# Designing a nanobody against a carbon dioxide concentrating mechanism protein

The target, a carbon dioxide concentrating mechanism protein from cyanobacteria (possibly one domain of it): MGAYSNVQDGAVIHGDPGQPTVLADYVTVGHRAVIHSAHIERGCLIGIGAIVLNGVRIGAGSTIGAGAVVTKDVPPQSLVLGIPGKVVRAVTETDVAEQIAHAQKYHQLALAHAGRGTTLGFEAHP

The starting nanobody: DVQLVESGGGLVQAGGSLRLSCAASGFTISDYNTYWGRQAPGKGREWVSGIFAVGGATAYASSVKGRFTISRDNAKNTLYLQMNNLKPEDTALYYCVKQLGDDDEENDNTYNGYYWGQGTQVTVSS

A model of the two together, with the target as the first chain:
């Protein structure tokens, strides 16, 4: 998990041997999301309950909508919705900046809770 | 048959400009998200720019933003990349890329949900 990334309650992150899940910087993984052997680039938001399947690379600044099932690569700055997930439109530069800022703020909150036995906030290397 | 034929590459001095073209056949270009990708020697493929079917919004990698412009001509079924202020770092094989539709078959030219053309070489000398 990269710098300023956060994984919310109930999210499941798993990687098969030789196919680790990688979270870059400023990634937010929403509640109950499942990520399996995927590469999540900088500044992405993985929506609540979304599923990202193995072999998928999600490009920087993308948003995966709540409940979406992502089976294919996602280019940068893409909004993905649905089952199966499809890129439906661009994520604006302003929205990308807000996703990054939110991840920074959430990370500061997670650091404040780390000494209390919470499961928020851990560091993974890219 | 989906076909993407890139052209317009070449050798150019740093600071120069090139315009890449991609003639598309077998599908209507405005119905799909389409992209330019590139691969520098010894490196993985990376996304350069995209133009989205819905709304025609555009997105750019941070390394090319402000210098490159993606566009399309729907009457000619052609995708373009105007590249200005070229840098040696832009040296790569440039690919035209189409998001696969529901009815598209995967083949040797598909990679994780996208069809990539054969590419056109851009070489930027210092």
């Amino acid at each position: 998990m990269g710098a300023y990334s956060n994984v919310q309650d109930g999210a499941v992150i798993h990687g098969d041997p030789g196919q680790p899940t990688v979270l870059a910087d400023y990634v937010t993984v929403g509640h109950r999301a499942v990520i399996h052997s995927a590469h999540i680039e900088r500044g992405c938001l993985i929506g609540i309950g979304a599923i990202v399947l193995n072999g998928v690379r999600i490009g920087a600044g993308s948003t995966i909508g709540a409940g979406a099932v992502v089976t294919k690569d996602v280019p940068p700055q893409s909004l993905v919705l649905g089952i199966p997930g499809k890129v439906v439109r661009a994520v604006t530069e302003t929205d990308v900046a807000e996703q990054i800022a939110h991840a920074q703020k959430y990370h500061q909150l997670a650091l404040a809770h780390a000494g209390r036995g919470t499961t928020l906030g851990f560091e993974a290397h890219p | 048959d989906v076909q993407l034929v890139e052209s317009g590459g070449g050798l150019v001095q740093a600071g120069g400009s090139l315009r890449l073209s991609c003639a598309a056949s077998g599908f209507t270009i405005s119905d799909y998200n389409t992209y330019w990708g590139r691969q520098a020697p010894g490196k993985g493929r990376e996304w350069v720019s995209g133009i989205f079917a819905v709304g025609g919004a555009t997105a750019y990698a941070s390394s090319v933003k402000g210098r490159f412009t993606i566009s399309r001509d729907n009457a000619k079924n052609t995708l373009y990349l105007q590249m200005n202020n070229l840098k040696p770092e832009d040296t790569a094989l440039y690919y035209c890329v189409k998001q696969l539709g529901d009815d598209d078959e995967e083949n040797d030219n598909t990679y994780n949900g996208y069809y990539w053309g054969q590419g056109t070489q851009v070489t930027v000398s210092s």

The site on the target comprises loop residues T71–Q77, P84, G85 and T92, strand residues S78 and K86–A90, and helical E93. Numbering is sequential along each chain, with no antibody scheme. Nothing is measured in a lab: a model computes every structure and outcome.

Each step is compared with the reference, the best design so far, which is initially the starting nanobody. All replacements are in the binder.

## Step 1

Q: What follows from Y35→W (CDR1), F52→W (CDR2), and Y111→H and N112→T (CDR3)?

A: Predicted binding is essentially unchanged, so the reference stays. W35 rests on target P75 as tyrosine does. W52 keeps target V87, R89 and A90 and adds Q77 and S78, but T112 loses the hydrogen bond to target D73. Gain and loss may cancel. Neither residue at 111 makes steady contact.

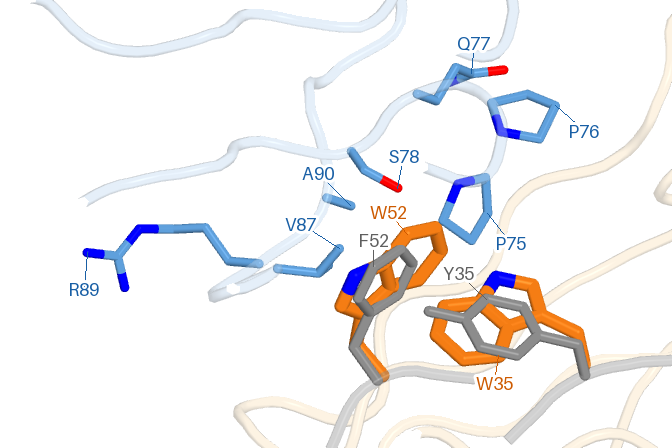
F52→W and Y35→W near target P75, Q77, V87 and R89, with old side chains gray, new ones orange and target residues blue. Here and below, any dashes link polar atoms that lie close in one sampled model; the description keeps to bonds found in a majority of the models.

## Step 2

Q: How do N112→P and Y114→N in CDR3 fare?

A: The variant is a poorer predicted binder, with no reliable pose. In the reference, N112 hydrogen-bonds to target D73, while Y114 bonds to that residue's backbone and lies against target P75. Proline cannot donate a hydrogen bond and asparagine has no ring, so either could loosen this grip.

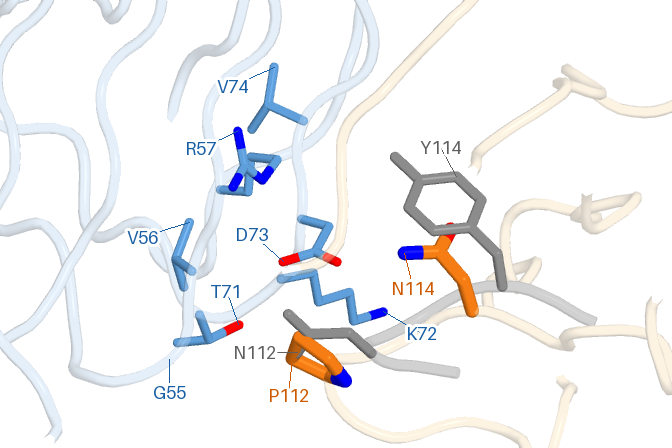
N112→P and Y114→N near target K72, D73 and V74.

## Step 3

Q: What about N33→S (CDR1), A57→L (CDR2), and D102→E and Y114→F (CDR3)?

A: Predicted binding is greatly reduced, and the placement is uncertain. Modest changes disturb three polar links: N33 to the target's V87 backbone, D102 to target K86, and Y114 to the target's D73 backbone. Leucine also adds bulk beside target A90. No single cause can be separated.

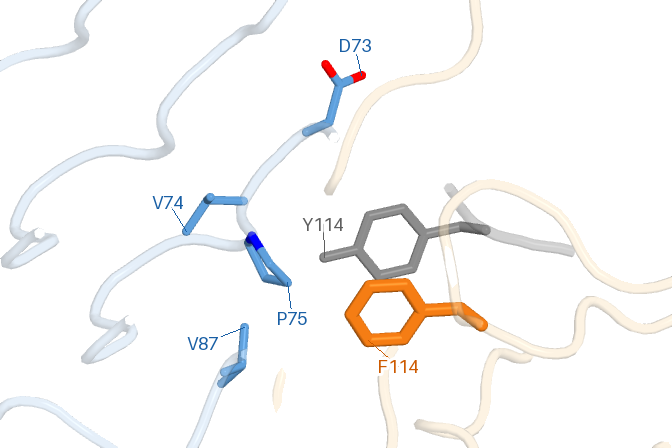
Y114→F near target D73, V74 and P75.

## Step 4

Q: What is the effect of A59→Y (CDR2) with D102→Y, Y111→P and N112→I (CDR3)?

A: The set is predicted to impair binding and yields no trustworthy pose. Y102 lacks the charge for a salt bridge with target K86, and I112's side chain cannot hydrogen-bond to target D73. Bulk beside target Q77, or proline's constraint on the loop, may also matter.

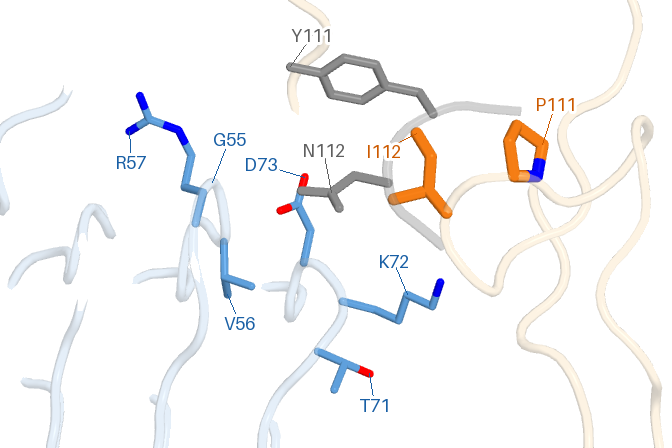
N112→I and Y111→P near target T71, K72 and D73.

## Step 5

Q: What happens with Y35→W (CDR1) and A59→H (CDR2)?

A: Predicted binding is improved, and both enter the reference. W35 stays on target P75, while H59 reaches target P76 as well as alanine's partner, Q77. Aromatic rings pack well against prolines, which may explain the gain, though neither replacement is isolated.

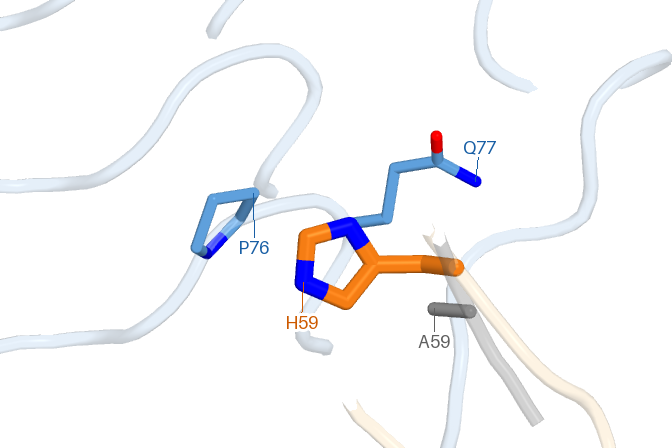
A59→H beside target P76 and Q77.

## Step 6

Q: How does the design respond to W35→L (CDR1) with Q99→I, D104→Y and N112→K (CDR3)?

A: It is far less likely to bind, by the model, and has no dependable pose. Leucine removes the ring on target P75, and isoleucine removes the amide of Q99, which in the reference hydrogen-bonds to the target's V87 backbone. Lysine might suit target D73, but is longer than N112 and could repel target K72. D104 has no steady contact to lose.

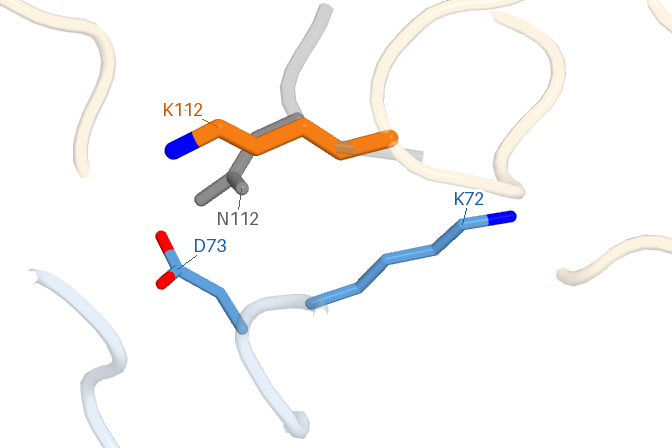
N112→K near target K72 and D73.

## Step 7

Q: What comes of A57→F (CDR2) with D102→E, N112→E and Y114→L (CDR3)?

A: Predicted binding falls sharply, leaving the pose unresolved. E112 would bring negative charge toward target D73, and L114 lacks tyrosine's ring and hydroxyl, so damage here is plausible. A57 and D102 only graze target A90 and K86, respectively, in this reference.

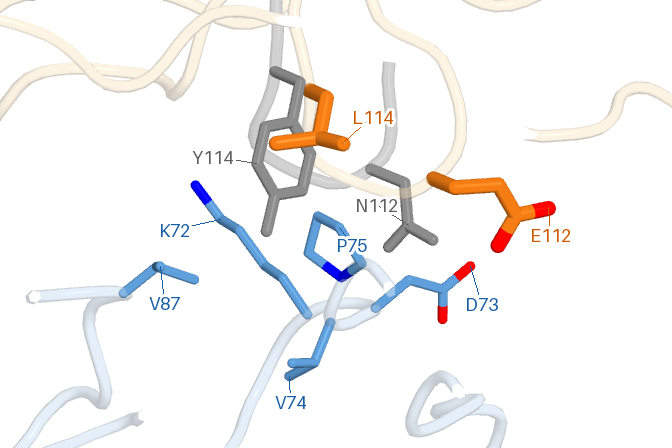
N112→E and Y114→L near target K72, D73 and P75.

## Step 8

Q: What do N33→I (CDR1) and F52→W (CDR2) do together?

A: They give a much poorer predicted binder that the model cannot place reliably. Since W52 is tolerated in step 1, suspicion falls on replacing the amide of N33, which hydrogen-bonds to the target's V87 backbone. The accompanying changes differ, however, so this remains an inference.

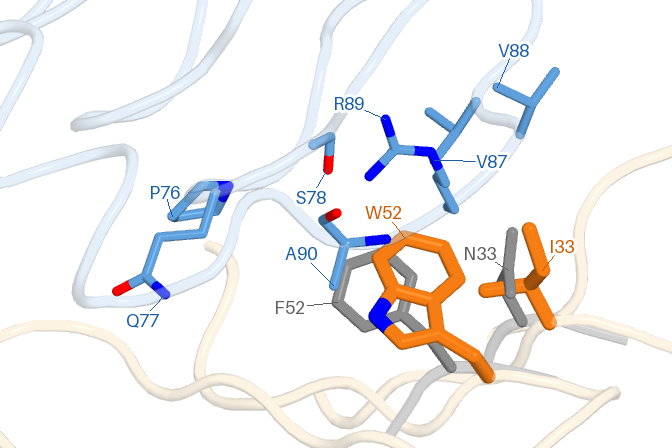
F52→W and N33→I near target V87, R89 and A90.

## Step 9

Q: Where do H59→N (CDR2), Q99→L and G113→V (CDR3) lead?

A: Predicted binding is reduced. N59 keeps target Q77 but loses P76. L99 packs against target P75 and V87 without glutamine's hydrogen bond, and V113 merely brushes target K72 and D73. The pose shifts, bringing W35 onto target P76 and taking Y114 off target P75. The new nonpolar packing apparently does not repay the losses.

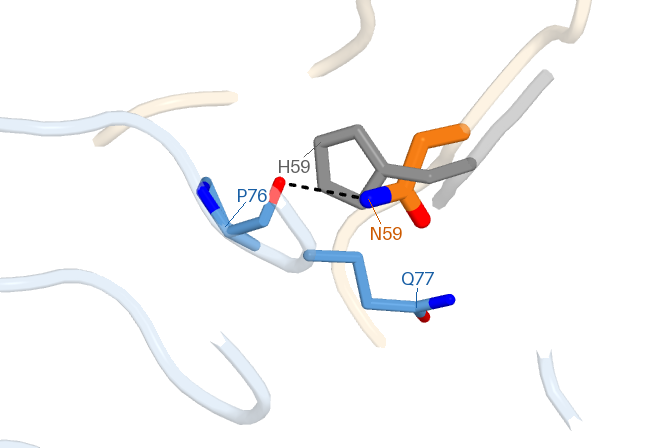
H59→N beside target P76 and Q77.

## Step 10

Q: What results from A57→E and H59→T (CDR2) with E105→F (CDR3)?

A: This is a better predicted binder and becomes the reference. E57 packs against target A90, which alanine only grazes. T59 keeps target Q77 and gives up P76, so that contact seems dispensable. Neither residue at 105 touches the target steadily. The contacts explain the gain only partly.

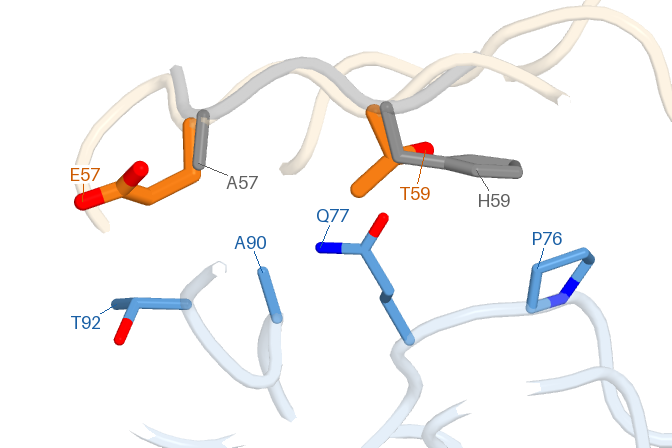
H59→T and A57→E near target Q77, A90 and T92.

## Step 11

Q: How do E106→S and G113→F in CDR3 perform?

A: By the model, the variant is less likely to bind. Serine loses E106's salt bridge with target K72. F113 gains packing against target K72 and P84, but neighboring N112 loses its hold on target D73. A large ring in place of flexible glycine may distort the loop.

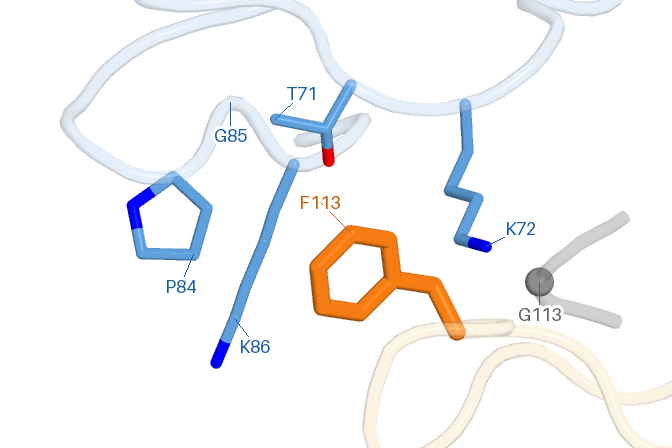
G113→F near target K72, P84 and K86.

## Step 12

Q: What follows F52→R (CDR2) and G113→N (CDR3)?

A: Predicted binding is greatly reduced, with no convincing pose. F52 covers target V87, R89 and A90, so arginine would put positive charge on a largely nonpolar patch beside another arginine. Losing glycine next to N112 may contribute.

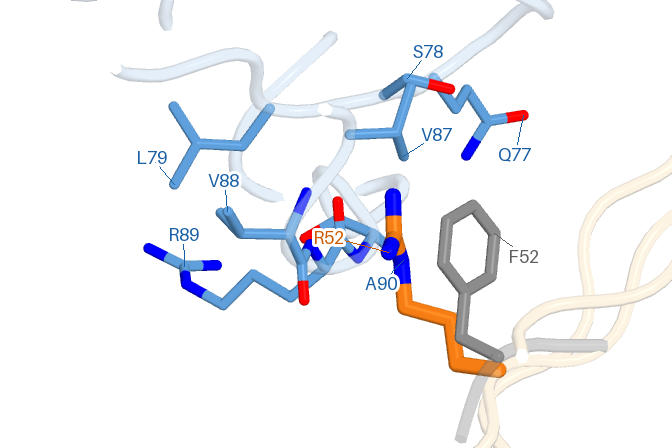
F52→R, laid onto the earlier design's pose, near target V87, R89 and A90.

## Step 13

Q: What happens with W35→Y (CDR1), T59→A (CDR2), and F105→E and E106→Y (CDR3)?

A: They are predicted to impair binding severely. The first three restore starting residues with the same contacts as before: 35 on target P75, 59 on target Q77, and nothing steady for 105. Y106 trades the salt bridge with target K72 for a hydrogen bond. Lost charge pairing may matter, but the contacts hardly explain so large a drop.

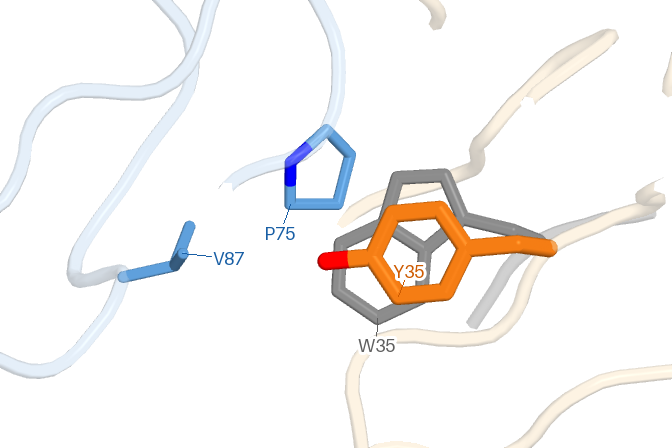
W35→Y near target P75 and V87.

## Step 14

Q: What is the effect of I29→L (CDR1) with L100→P, E106→D and N107→D (CDR3)?

A: The design is more likely to bind, by the model, and all four are carried forward. D106 preserves the salt bridge with target K72, while positions 29, 100 and 107 still lack steady contact. The unchanged F105 now packs against target K72, P84 and K86. Proline and the shorter acid may reshape CDR3 to seat this ring.

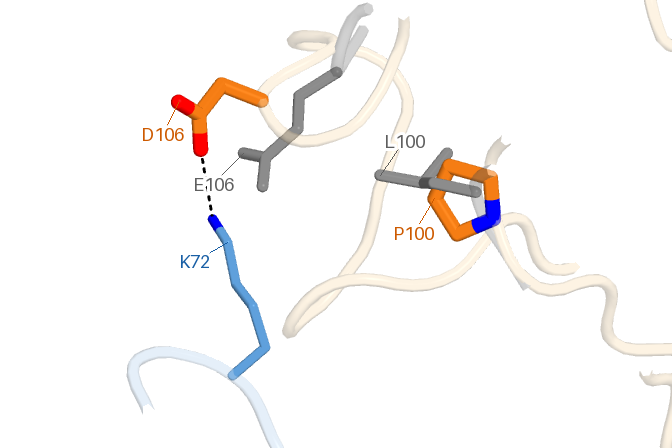
E106→D and L100→P near target K72, with the old binder laid onto the new pose.

## Step 15

Q: How do F105→L and N112→D in CDR3 fare?

A: Predicted binding is reduced. L105 only skims target K86. D112 loses asparagine's hydrogen bonds and sets a like charge beside target D73. The salt bridges from D102 and D106 also vanish, as does Y114's packing on target D73, suggesting that CDR3's contacts support one another.

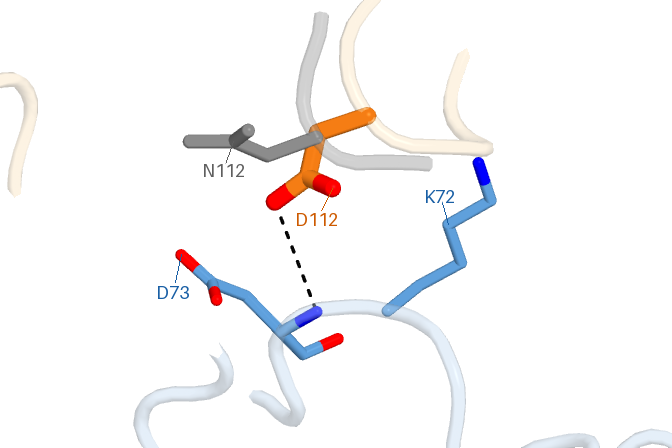
N112→D beside target K72 and D73.

## Step 16

Q: What comes of E57→Y (CDR2) and Y114→R (CDR3)?

A: The result is a far poorer predicted binder. Y57 keeps target A90 and adds T92, but R114 holds neither target D73 nor P75, despite a charge that might suit aspartate. The pose moves, Q99 loses its hydrogen bond, and F105 leaves both target lysines. Y114 probably helps anchor the loop.

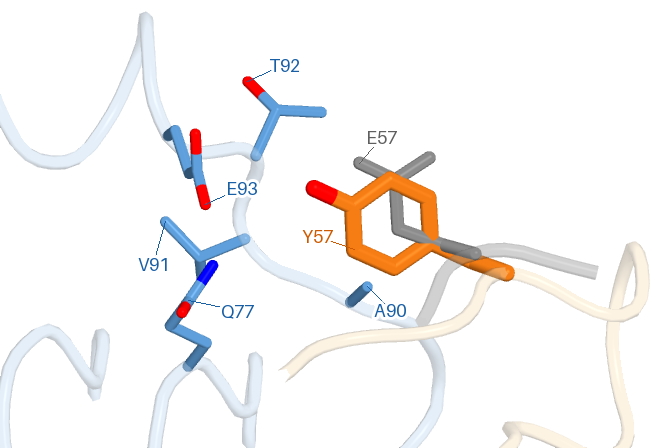
E57→Y near target Q77, A90 and T92.

## Step 17

Q: What about F52→T (CDR2) with N112→T (CDR3)?

A: Predicted binding drops steeply, and no pose is reliable. Threonine is probably too small to cover target V87, R89 and A90. T112 also gives up the amide facing target D73, but is tolerated in step 1 alongside an aromatic residue at 52, which points tentatively to the missing ring.

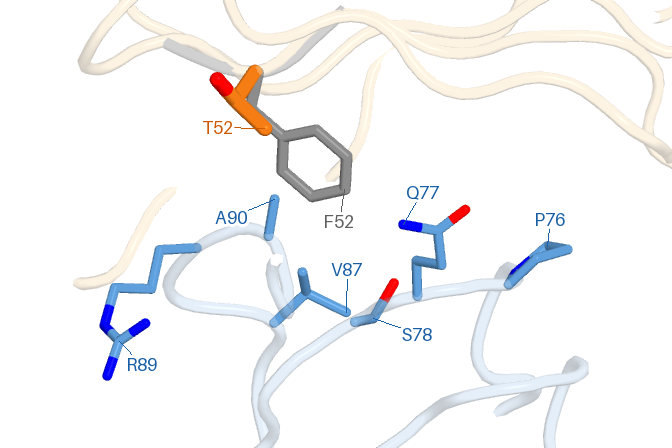
F52→T, laid onto the earlier design's pose, near target V87, R89 and A90.

## Step 18

Q: What do F52→R and V54→I (CDR2) with D106→K (CDR3) produce?

A: The variant is much less likely to bind, by the model, and its placement is uncertain. R52 would face target R89, and K106 would replace the salt bridge to target K72 with repulsion. V54 only brushes target V88 and R89, so its enlargement is a less obvious cause.

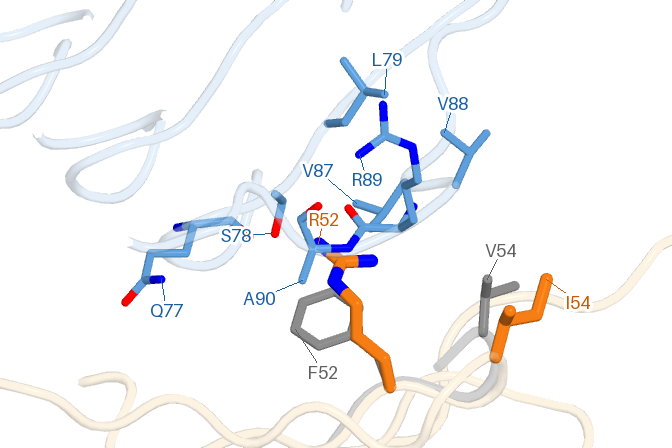
F52→R and V54→I, laid onto the earlier design's pose, near target V87, V88 and R89.

## The resulting design

The best design comes from step 14: DVQLVESGGGLVQAGGSLRLSCAASGFTLSDYNTWWGRQAPGKGREWVSGIFAVGGETTYASSVKGRFTISRDNAKNTLYLQMNNLKPEDTALYYCVKQPGDDDFDDDNTYNGYYWGQGTQVTVSS

It carries I29→L, Y35→W, A57→E, A59→T, L100→P, E105→F, E106→D and N107→D. It is a far better predicted binder than the start, with a confidently modelled interface.

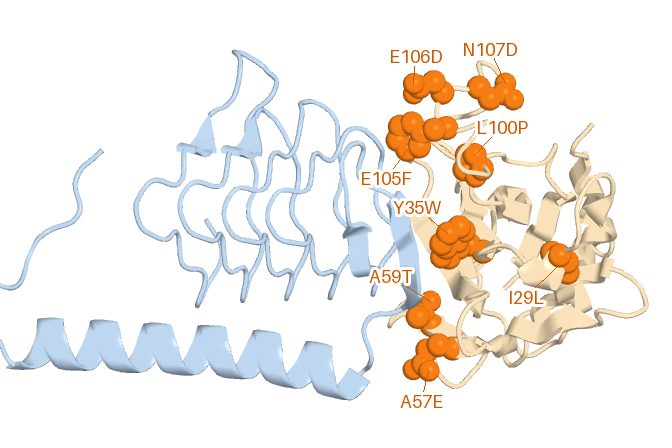
The final complex, with the target pale blue, the binder pale orange and side chains that differ from the start as orange spheres.

## What this target wants

The predictions favor aromatic rings on the target's nonpolar surfaces: binder W35, framework W47 and Y114 around target P75, F52 across target V87, R89 and A90, and F105 against target P84 and the flanking lysines. Binder E57 and T59 add packing on target A90 and Q77.

They also favor matched charges, with binder D102 opposite target K86, an acid at 106 opposite target K72, and framework K65 opposite target E93. Neutral hydrogen-bonding groups suit the rest: binder N112 and Y114 at target D73, and Q99 at the target's V87 backbone. Binder N33 seems worth keeping, although its hydrogen bond is not among the final contacts.

The predictions disfavor an acid at binder position 112, positive charge at 52 or 106, losing the ring at 52 or tyrosine at 114, and enlarging G113. Because every step combines replacements, these preferences are inferred from groups of changes.